# Nanobody substitutions against a Sel1 repeat protein

The target is a Sel1 repeat family protein from *Segatella copri*.

Target sequence, numbered from the first residue shown: MKKERETANKYRQQALEGDLMAMNNMGVCYAQGIGVVEDHVMAFQWYMKAAELGDIYACYNVAECYYQGDGVEQDFERALHWYLIAAEKGDVQSQVNAANAFYLGQGTKEDHVKAHQWWLKAAQGGHLQSHSPRI

Starting nanobody, the first parent, numbered sequentially in the same way: QVQLVESGGGLVRTGGSLRLSCAASGSIFSYKSYKWYRQAPGLQREWIATIISSGNVVYASSVEGRFTGSRENEETVYLYLNNLEPEDTAVYYCEVRIRYEDDSYWGQGTQVTVSS

Backbone model:
């Protein structure tokens, strides 16, 4: 508890100073109850701040919040929007999730051509990272 | 029912490195987080890192920059311990929190001993 509070306080101060990674990490702290009371609405709000400023982890995390309905009403259209932002920035999991959404017509009109294009990009990105653990 | 097993501990000299593993027996469909803790003799267990399904890792300030957490898959996570000091001597534990349950599951721990 003490170490968790120290971590959350450090990230909060860094986030107030404009650190995008710290903003995303405040979201993680609220999502997991690290140094704060677990609060998925606060987690979403912190993720969104970081995502609007371009943090790739945060773009993926916002997409997941919309997809799962965590801290925000479930919305597959908005989930896909944020997956596509992260996917364009090279996030492989977001590329897979965007492809799946186009294949299934989830939050979008079904489009198997776009689905296969995104799956191909994800496969190429996965090959480039095959020599190290996924992060 | 999930059982966790930590491994990779041992005796190492100051400045050395170790990789700890936390492996689940059986399949985990969906988890909220894996957490790493440590407990030195006579002290309270302290949180050191949390790994979430996206691959994000957050750290206690005392280990940030020296320790690196990662996930391989839903059933296996790692903790890389670098630049070890005698103060890092402890039993290291992992915990998994399952998305559908309020309960968490713990391993029995792995001993890390850092000699001067």
């Amino acid at each position: 508890m003490k170490k968790e509070r120290e971590t959350a306080n450090k990230y909060r101060q860094q986030a107030l100073e404009g650190d995008l990674m710290a903003m995303n990490n405040m979201g993680v702290c609220y999502a997991q109850g690290i140094g704060v009371v677990e609060d998925h609405v606060m987690a979403f709000q912190w993720y969104m701040k970081a995502a609007e400023l371009g943090d790739i982890y945060a773009c993926y995390n916002v997409a997941e919040c919309y997809y799962q309905g965590d801290g925000v009403e479930q919305d597959f259209e908005r989930a896909l929007h944020w997956y596509l932002i992260a996917a364009e920035k090279g996030d492989v999991q977001s590329q897979v999730n965007a492809a799946n959404a186009f294949y299934l017509g989830q939050g979008t009109k079904e489009d198997h051509v776009k689905a296969h294009q995104w799956w191909l990009k994800a496969a190429q990105g996965g090959h480039l990272q095959s020599h190290s653990p996924r992060i | 029912q999930v059982q966790l097993v930590e491994s990779g501990g041992g005796l190492v000299r100051t400045g050395g490195s170790l990789r700890l593993s936390c492996a689940a027996s059986g399949s985990i469909f969906s988890y909220k987080s894996y957490k790493w803790y440590r407990q030195a003799p006579g002290l309270q267990r302290e949180w050191i890192a949390t790994i979430i399904s996206s691959g994000n890792v957050v750290y206690a300030s005392s280990v940030e920059g020296r320790f690196t957490g990662s996930r391989e898959n839903e059933e296996t996570v790692y903790l890389y311990l670098n630049n070890l000091e005698p103060e890092d001597t402890a039993v290291y534990y992992c915990e998994v929190r399952i998305r559908y349950e309020d309960d968490s599951y713990w391993g029995q721990g792995t001993q890390v001993t850092v000699s001067s």

All structures and binding effects below were computed from modelled interfaces; none was measured in an experiment.

## D102S

This variant replaced the aspartate at binder position 102, in CDR3, with serine, and predicted binding was strongly reduced. The parent was kept. D102 had no steady contact with the target, and the model found no reliable placement for S102. The substitution removes a negative charge, but the contacts do not show why that should matter so much.

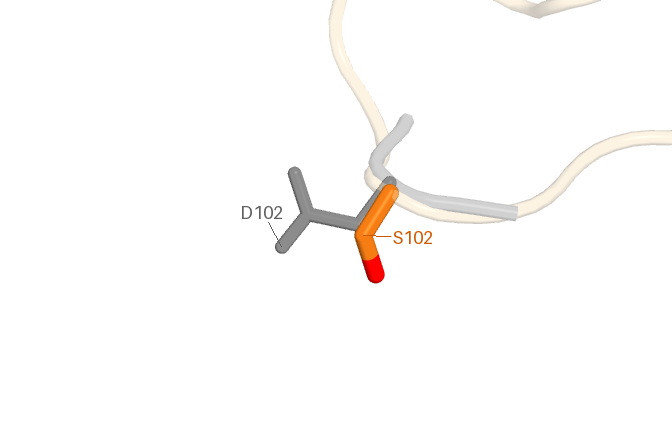
D102S in close-up, with the variant laid onto the earlier design's pose, the old side chain in gray and the new one in orange; no target residue is close enough to be drawn. The close-ups each come from a single predicted structure, whose polar contacts are dashed; the description keeps to bonds found in a majority of the models.

## S54G and I98V

Two substitutions were made together, S54G in CDR2 and I98V in CDR3. Predicted binding was improved, and both were carried into the new parent. The binder's S54 had rested against target Y60; G54 lay only lightly against target Y57, Y60, D91 and Q93. Position 98 had no steady target contact before or after. The glycine may relieve crowding beside the tyrosines, but this variant alone cannot divide the credit between the two changes.

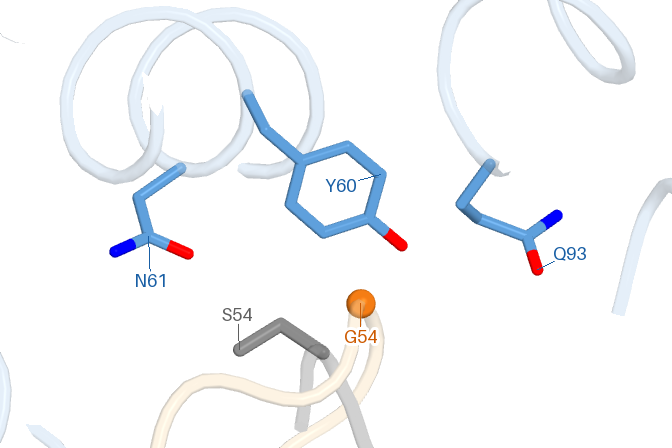
S54G in close-up, with target residues Y60, N61 and Q93.

## S53G

Glycine replaced serine at binder position 53, next door in CDR2. Predicted binding was strongly reduced, so the parent stayed as it was. S53 had hydrogen-bonded to target Y60, whereas the variant could not be placed reliably. Glycine has no hydroxyl with which to replace that bond, a likely contributor to the loss.

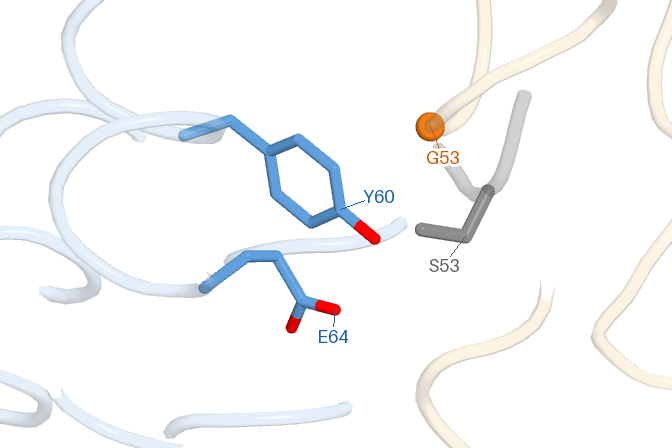
S53G in close-up, with target residues Y60 and E64.

## S53H and N56E

Here two CDR2 residues changed at once: S53 became histidine and N56 became glutamate. Predicted binding was strongly reduced, and neither substitution was kept. In the parent, S53 hydrogen-bonded to target Y60, while N56 hydrogen-bonded to target N24 and N61 and lay against Y57. The variant had no dependable pose. Both new side chains are larger, and E56 adds a negative charge, so either could have disturbed these polar contacts; the pair does not show which did.

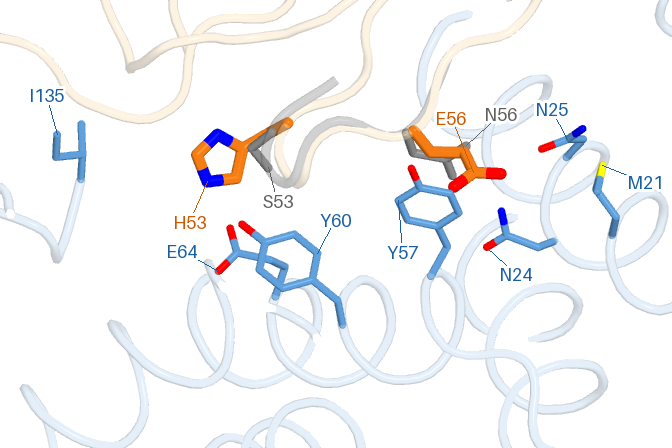
S53H and N56E in close-up, with the variant laid onto the earlier design's pose and target residues M21, N24, N25, Y57, Y60, E64 and I135.

## G54A

The glycine at binder position 54 became alanine, and predicted binding was strongly reduced. The parent kept its glycine. A54 touched only target Y57, and lightly, while the whole binder shifted. The binder's K32 gained a salt bridge with target D70, E46 gained one with K3, and K35 came to rest on Q32. In exchange, W47 lost its contact with target K3, T50 lost I34, and I52 lost Q32. Even one added methyl group may be too much bulk here.

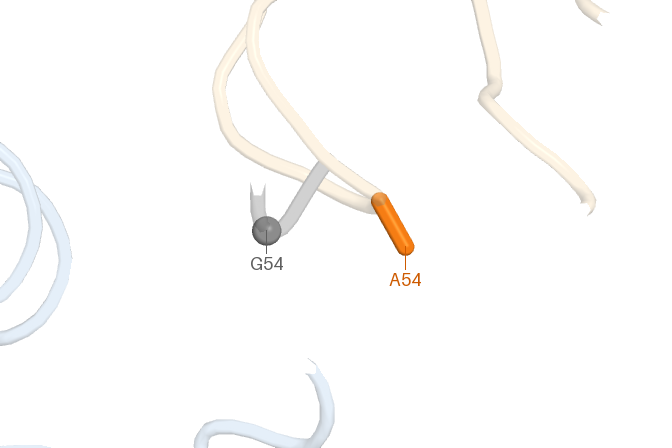
G54A in close-up, with the old binder laid onto the new pose; no target residue is close enough to be drawn.

## N56F and R99S

This variant paired N56F in CDR2 with R99S in CDR3. Predicted binding was strongly reduced, and the parent was retained. The binder's N56 had held target N24 and N61 by hydrogen bonds and touched Y57; R99 had lain against target Q68 and formed a salt bridge with D70. No trustworthy pose emerged for the variant. Phenylalanine cannot hydrogen-bond through its side chain, and serine carries no charge to pair with D70. Either loss could matter, and the two were not separated.

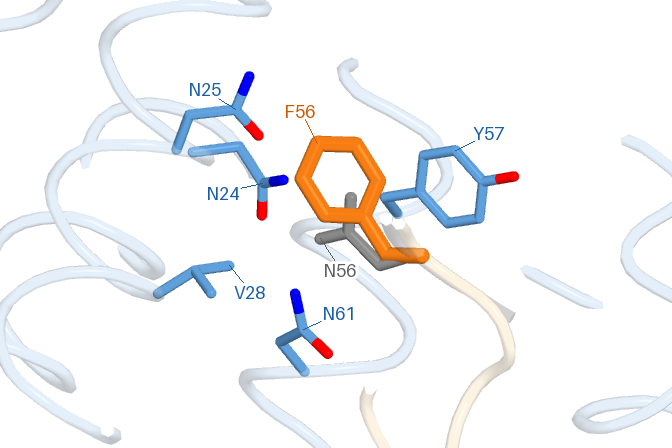
N56F in close-up, with the variant laid onto the earlier design's pose and target residues N24, N25, V28, Y57 and N61.

## S53T

Threonine took the place of serine at binder position 53. Predicted binding was strongly reduced, and S53 remained in the parent. Threonine keeps the hydroxyl that serine used to hydrogen-bond to target Y60, yet the model could not place this variant with confidence. The extra methyl group may not fit, which would mean that a hydroxyl alone is not enough at this position.

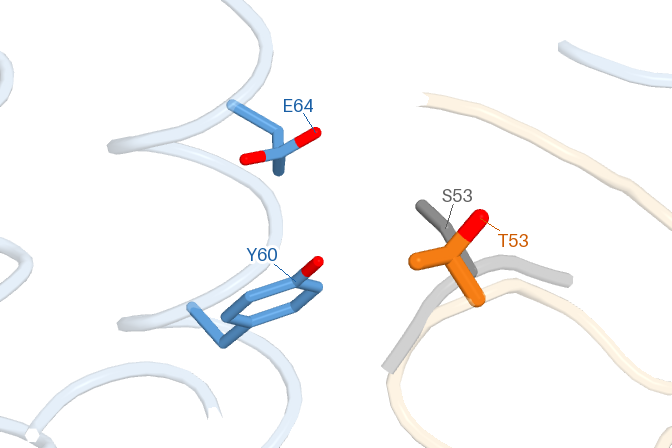
S53T in close-up, with target residues Y60 and E64.

## G54S

At binder position 54, glycine was changed back to the starting serine while V98 stayed in place. Predicted binding was reduced, so G54 was kept. S54 rested against target Y60 and hydrogen-bonded to N61, while the binder's V58 lost its contact with target N25. The result isolates position 54: with V98 present, glycine was predicted to be better than serine. As with alanine, added size is a plausible cause, and the new hydrogen bond did not make up for it.

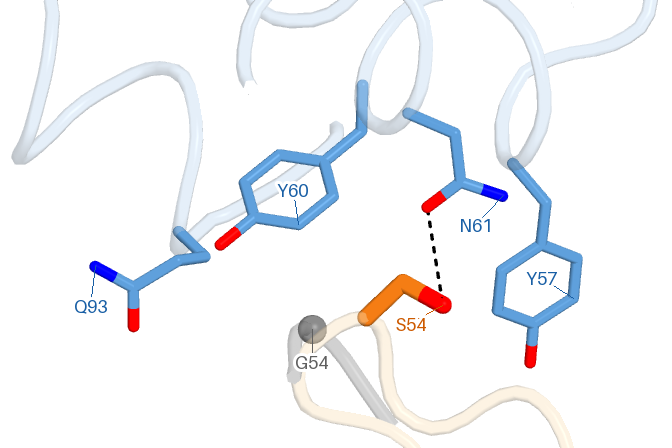
G54S in close-up, with target residues Y57, Y60, N61 and Q93.

## S53I

Isoleucine was placed at binder position 53, and predicted binding was strongly reduced. The parent again kept S53. Isoleucine is bulkier than serine and has no polar group to replace the hydrogen bond to target Y60. Those differences may explain why no reliable pose was found.

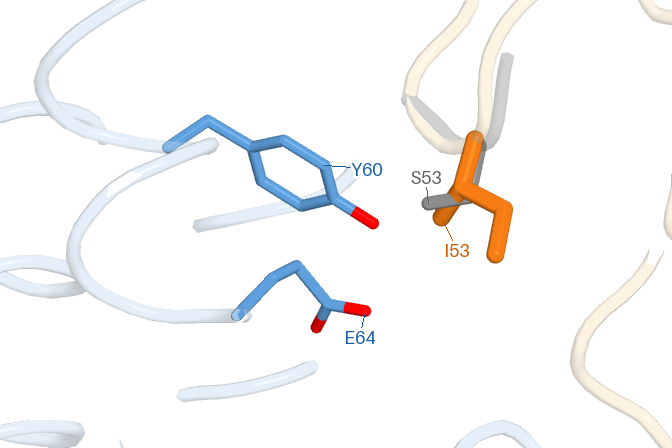
S53I in close-up, with the variant laid onto the earlier design's pose and target residues Y60 and E64.

## T50P

Proline replaced threonine at binder position 50, at the start of CDR2. Predicted binding was strongly reduced, and the parent did not change. T50 had rested against target I34; the variant had no dependable placement. Proline is nonpolar enough to sit beside isoleucine, so that contact does not explain the loss. Its ring does restrict the binder's backbone, which is one possible cause.

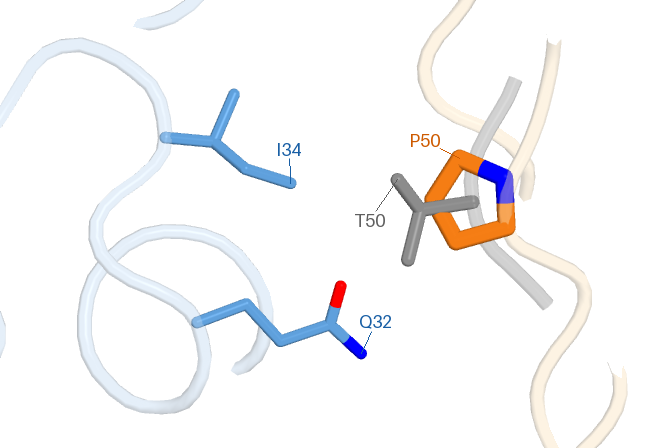
T50P in close-up, with target residues Q32 and I34.

## K35L and T50V

K35L in CDR1 was combined with T50V in CDR2. Predicted binding was reduced, and neither substitution was carried forward. The binder's K35 had lightly touched target E4 and Q32, but L35 made no steady contact. V50 still rested on target I34. Elsewhere, the binder's E46 gained a salt bridge with target K3, W47 lost its contact with K3, and R97 lost its salt bridge with E38. Losing that charge pair may have contributed, though the share of each substitution is unknown.

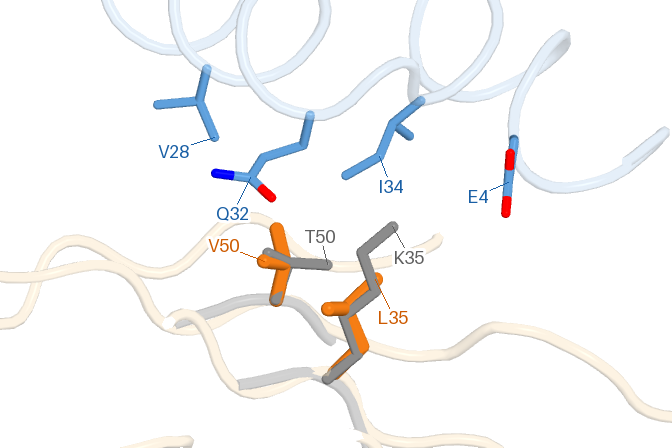
K35L and T50V in close-up, with target residues E4, V28, Q32 and I34.

## Y34F

Phenylalanine replaced tyrosine at binder position 34, in CDR1. Predicted binding was improved, and F34 joined the parent. Neither side chain had a steady target contact. The binder's R97 even lost a hydrogen bond to the backbone of target Q32. The substitution removes a hydroxyl and keeps the aromatic ring, but the contacts do not explain the gain.

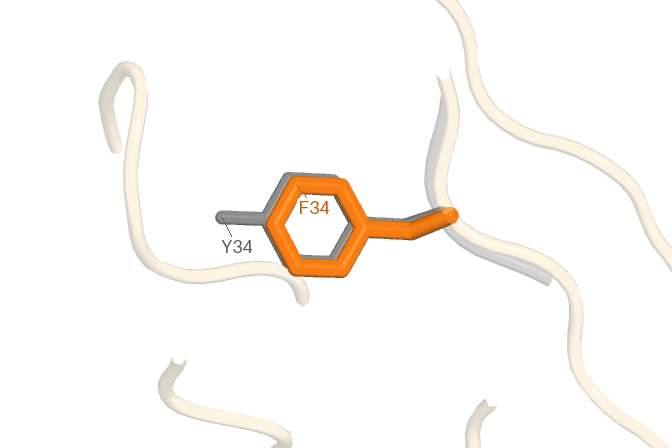
Y34F in close-up; no target residue is close enough to be drawn.

## N56R

Arginine was tried alone at binder position 56. Predicted binding was strongly reduced, and N56 was retained. The asparagine had bonded to target N24 and N61 and touched Y57, whereas the arginine variant could not be placed reliably. A long, positively charged side chain may suit this polar site poorly.

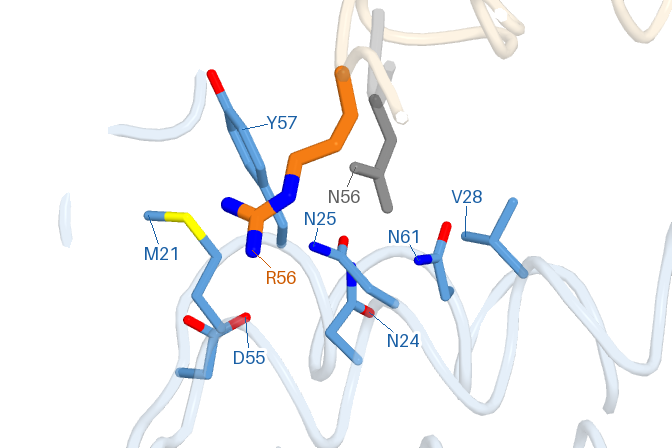
N56R in close-up, with target residues M21, N24, N25, V28, D55, Y57 and N61.

## N56T

Threonine, a smaller polar residue, was tried next at binder position 56. Predicted binding was strongly reduced, and the parent stayed the same. T56 kept a hydrogen bond to target N24 and rested on V28, but the contacts with N61 and Y57 were gone. The binder's A60 gained a contact with target K3, and R97 gained a hydrogen bond to Q32. Being polar was apparently not enough; the loss of asparagine's link to N61 may be part of the reason.

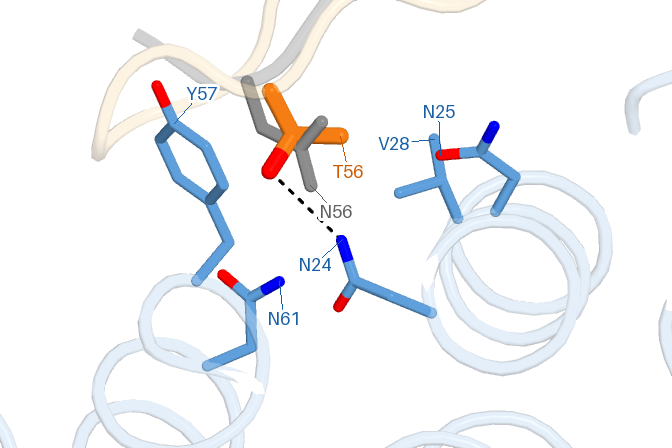
N56T in close-up, with target residues N24, N25, V28, Y57 and N61.

## S33G

Glycine replaced serine at binder position 33, in CDR1. Predicted binding was improved, and G33 was carried forward. The serine side chain had hydrogen-bonded to target Q32; in the variant, the binder's backbone at G33 made a bond to the same residue. Three other contacts appeared: the binder's K32 paired with target E38, E74 paired with R134, and S53 hydrogen-bonded to R134. The two new pairings of opposite charges may account for some of the gain.

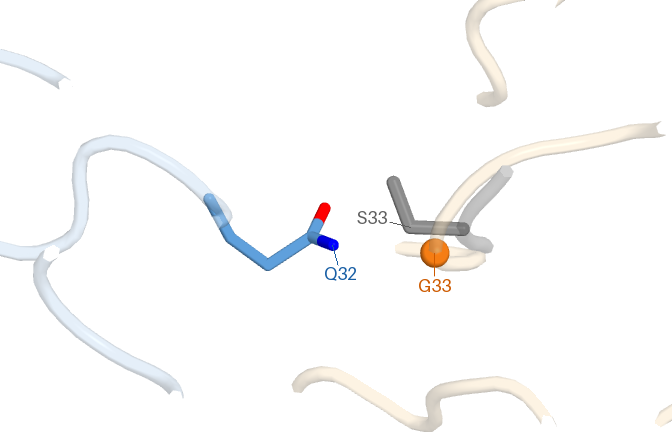
S33G in close-up, with target residue Q32.

## S30R

Arginine replaced serine at binder position 30, in CDR1, and predicted binding was essentially unchanged. The parent kept S30. The serine had rested against target R134. R30 instead formed a salt bridge with target E64 and lay against Q68, but the binder's S53 and E74 both lost their bonds to R134. One set of polar contacts seems to have been traded for another.

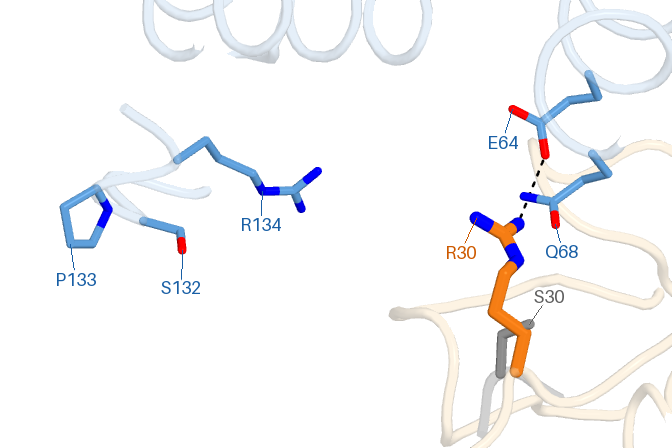
S30R in close-up, with target residues E64, Q68, S132, P133 and R134.

## K32R and N56R

K32R in CDR1 was joined with N56R in CDR2. Predicted binding was strongly reduced, and both original residues stayed. The binder's K32 had formed a salt bridge with target E38, and N56 had its usual contacts with N24, N61 and Y57. The variant had no reliable pose. N56R had already done badly alone in an earlier parent, so it may well account for the loss here. K32R preserves the positive charge, and its own effect cannot be judged.

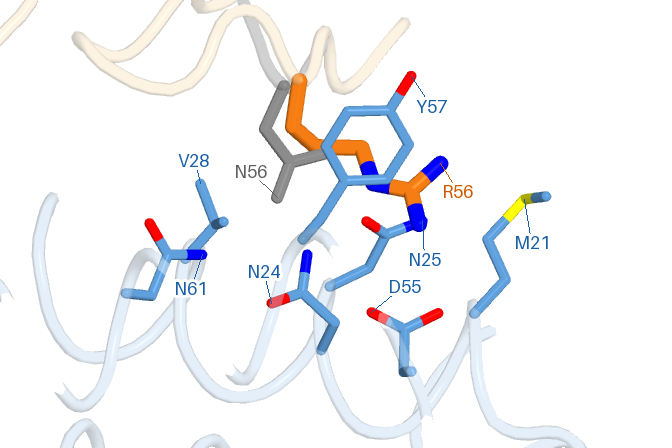
N56R in close-up, with target residues M21, N24, N25, V28, D55, Y57 and N61.

## S27R and R99V

S27R in CDR1 was combined with R99V in CDR3. Predicted binding was strongly reduced, and the parent was left alone. S27 had no steady target contact. The binder's R99, by contrast, hydrogen-bonded to target Q68 and formed a salt bridge with D70. The variant could not be placed with confidence. Valine can form neither bond, a plausible cause, although S27R was not tested separately.

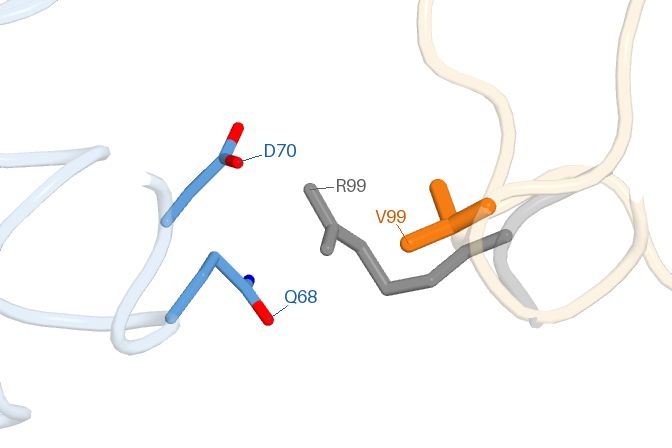
R99V in close-up, with target residues Q68 and D70.

## The best design

The best design carries S33G, Y34F, S54G and I98V. Its predicted binding is much improved over the starting nanobody, and its modelled interface is confident.

Final nanobody sequence: QVQLVESGGGLVRTGGSLRLSCAASGSIFSYKGFKWYRQAPGLQREWIATIISGGNVVYASSVEGRFTGSRENEETVYLYLNNLEPEDTAVYYCEVRVRYEDDSYWGQGTQVTVSS

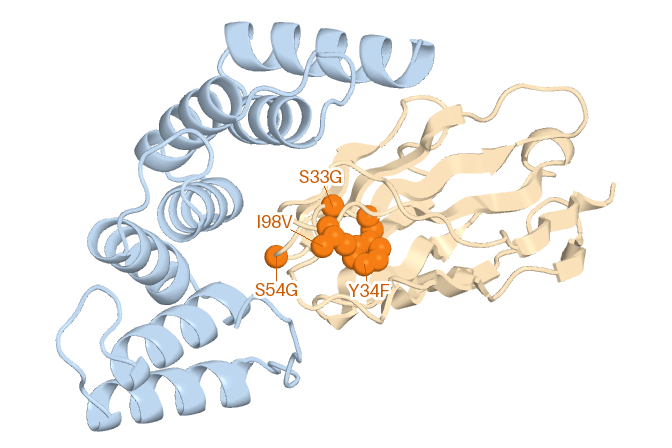
The whole final complex, with the target in pale blue, the binder in pale orange, and the side chains that differ from the start shown as orange spheres.

## What this target wants from a binder

The predictions favor a precise polar fit in the binder's CDR2. Position 53 favors serine: glycine, threonine and isoleucine each failed alone, which suggests a need for a hydroxyl on a very small side chain near target Y60. Position 56 favors asparagine, which reaches target N24, N61 and Y57; arginine and threonine failed alone, and glutamate and phenylalanine failed in combinations. Position 54 favors glycine, since both alanine and serine lowered predicted binding.

Around this center, the final model places positive binder side chains against negative target residues: K32 and R97 with E38, and R99 with D70. Keeping R99 looks prudent, although both of its replacements were tested alongside another change. The binder's E64 and E74 offer the reverse pairing, with target K10 and R134. W47, T50, I52 and V58 supply contacts around target I34, Q32, V28 and Y11. Of these four, only T50 was varied; proline there was strongly unfavorable, while valine was tested only together with K35L.

In CDR1, the predictions favor glycine at 33 and phenylalanine at 34, the latter for reasons the contacts do not reveal. Position 30 appears tolerant, with serine and arginine about equal. What to avoid is added bulk at 53 or 54, any tested replacement of N56, and D102S, a reminder that a residue without a steady target contact can still matter to the prediction.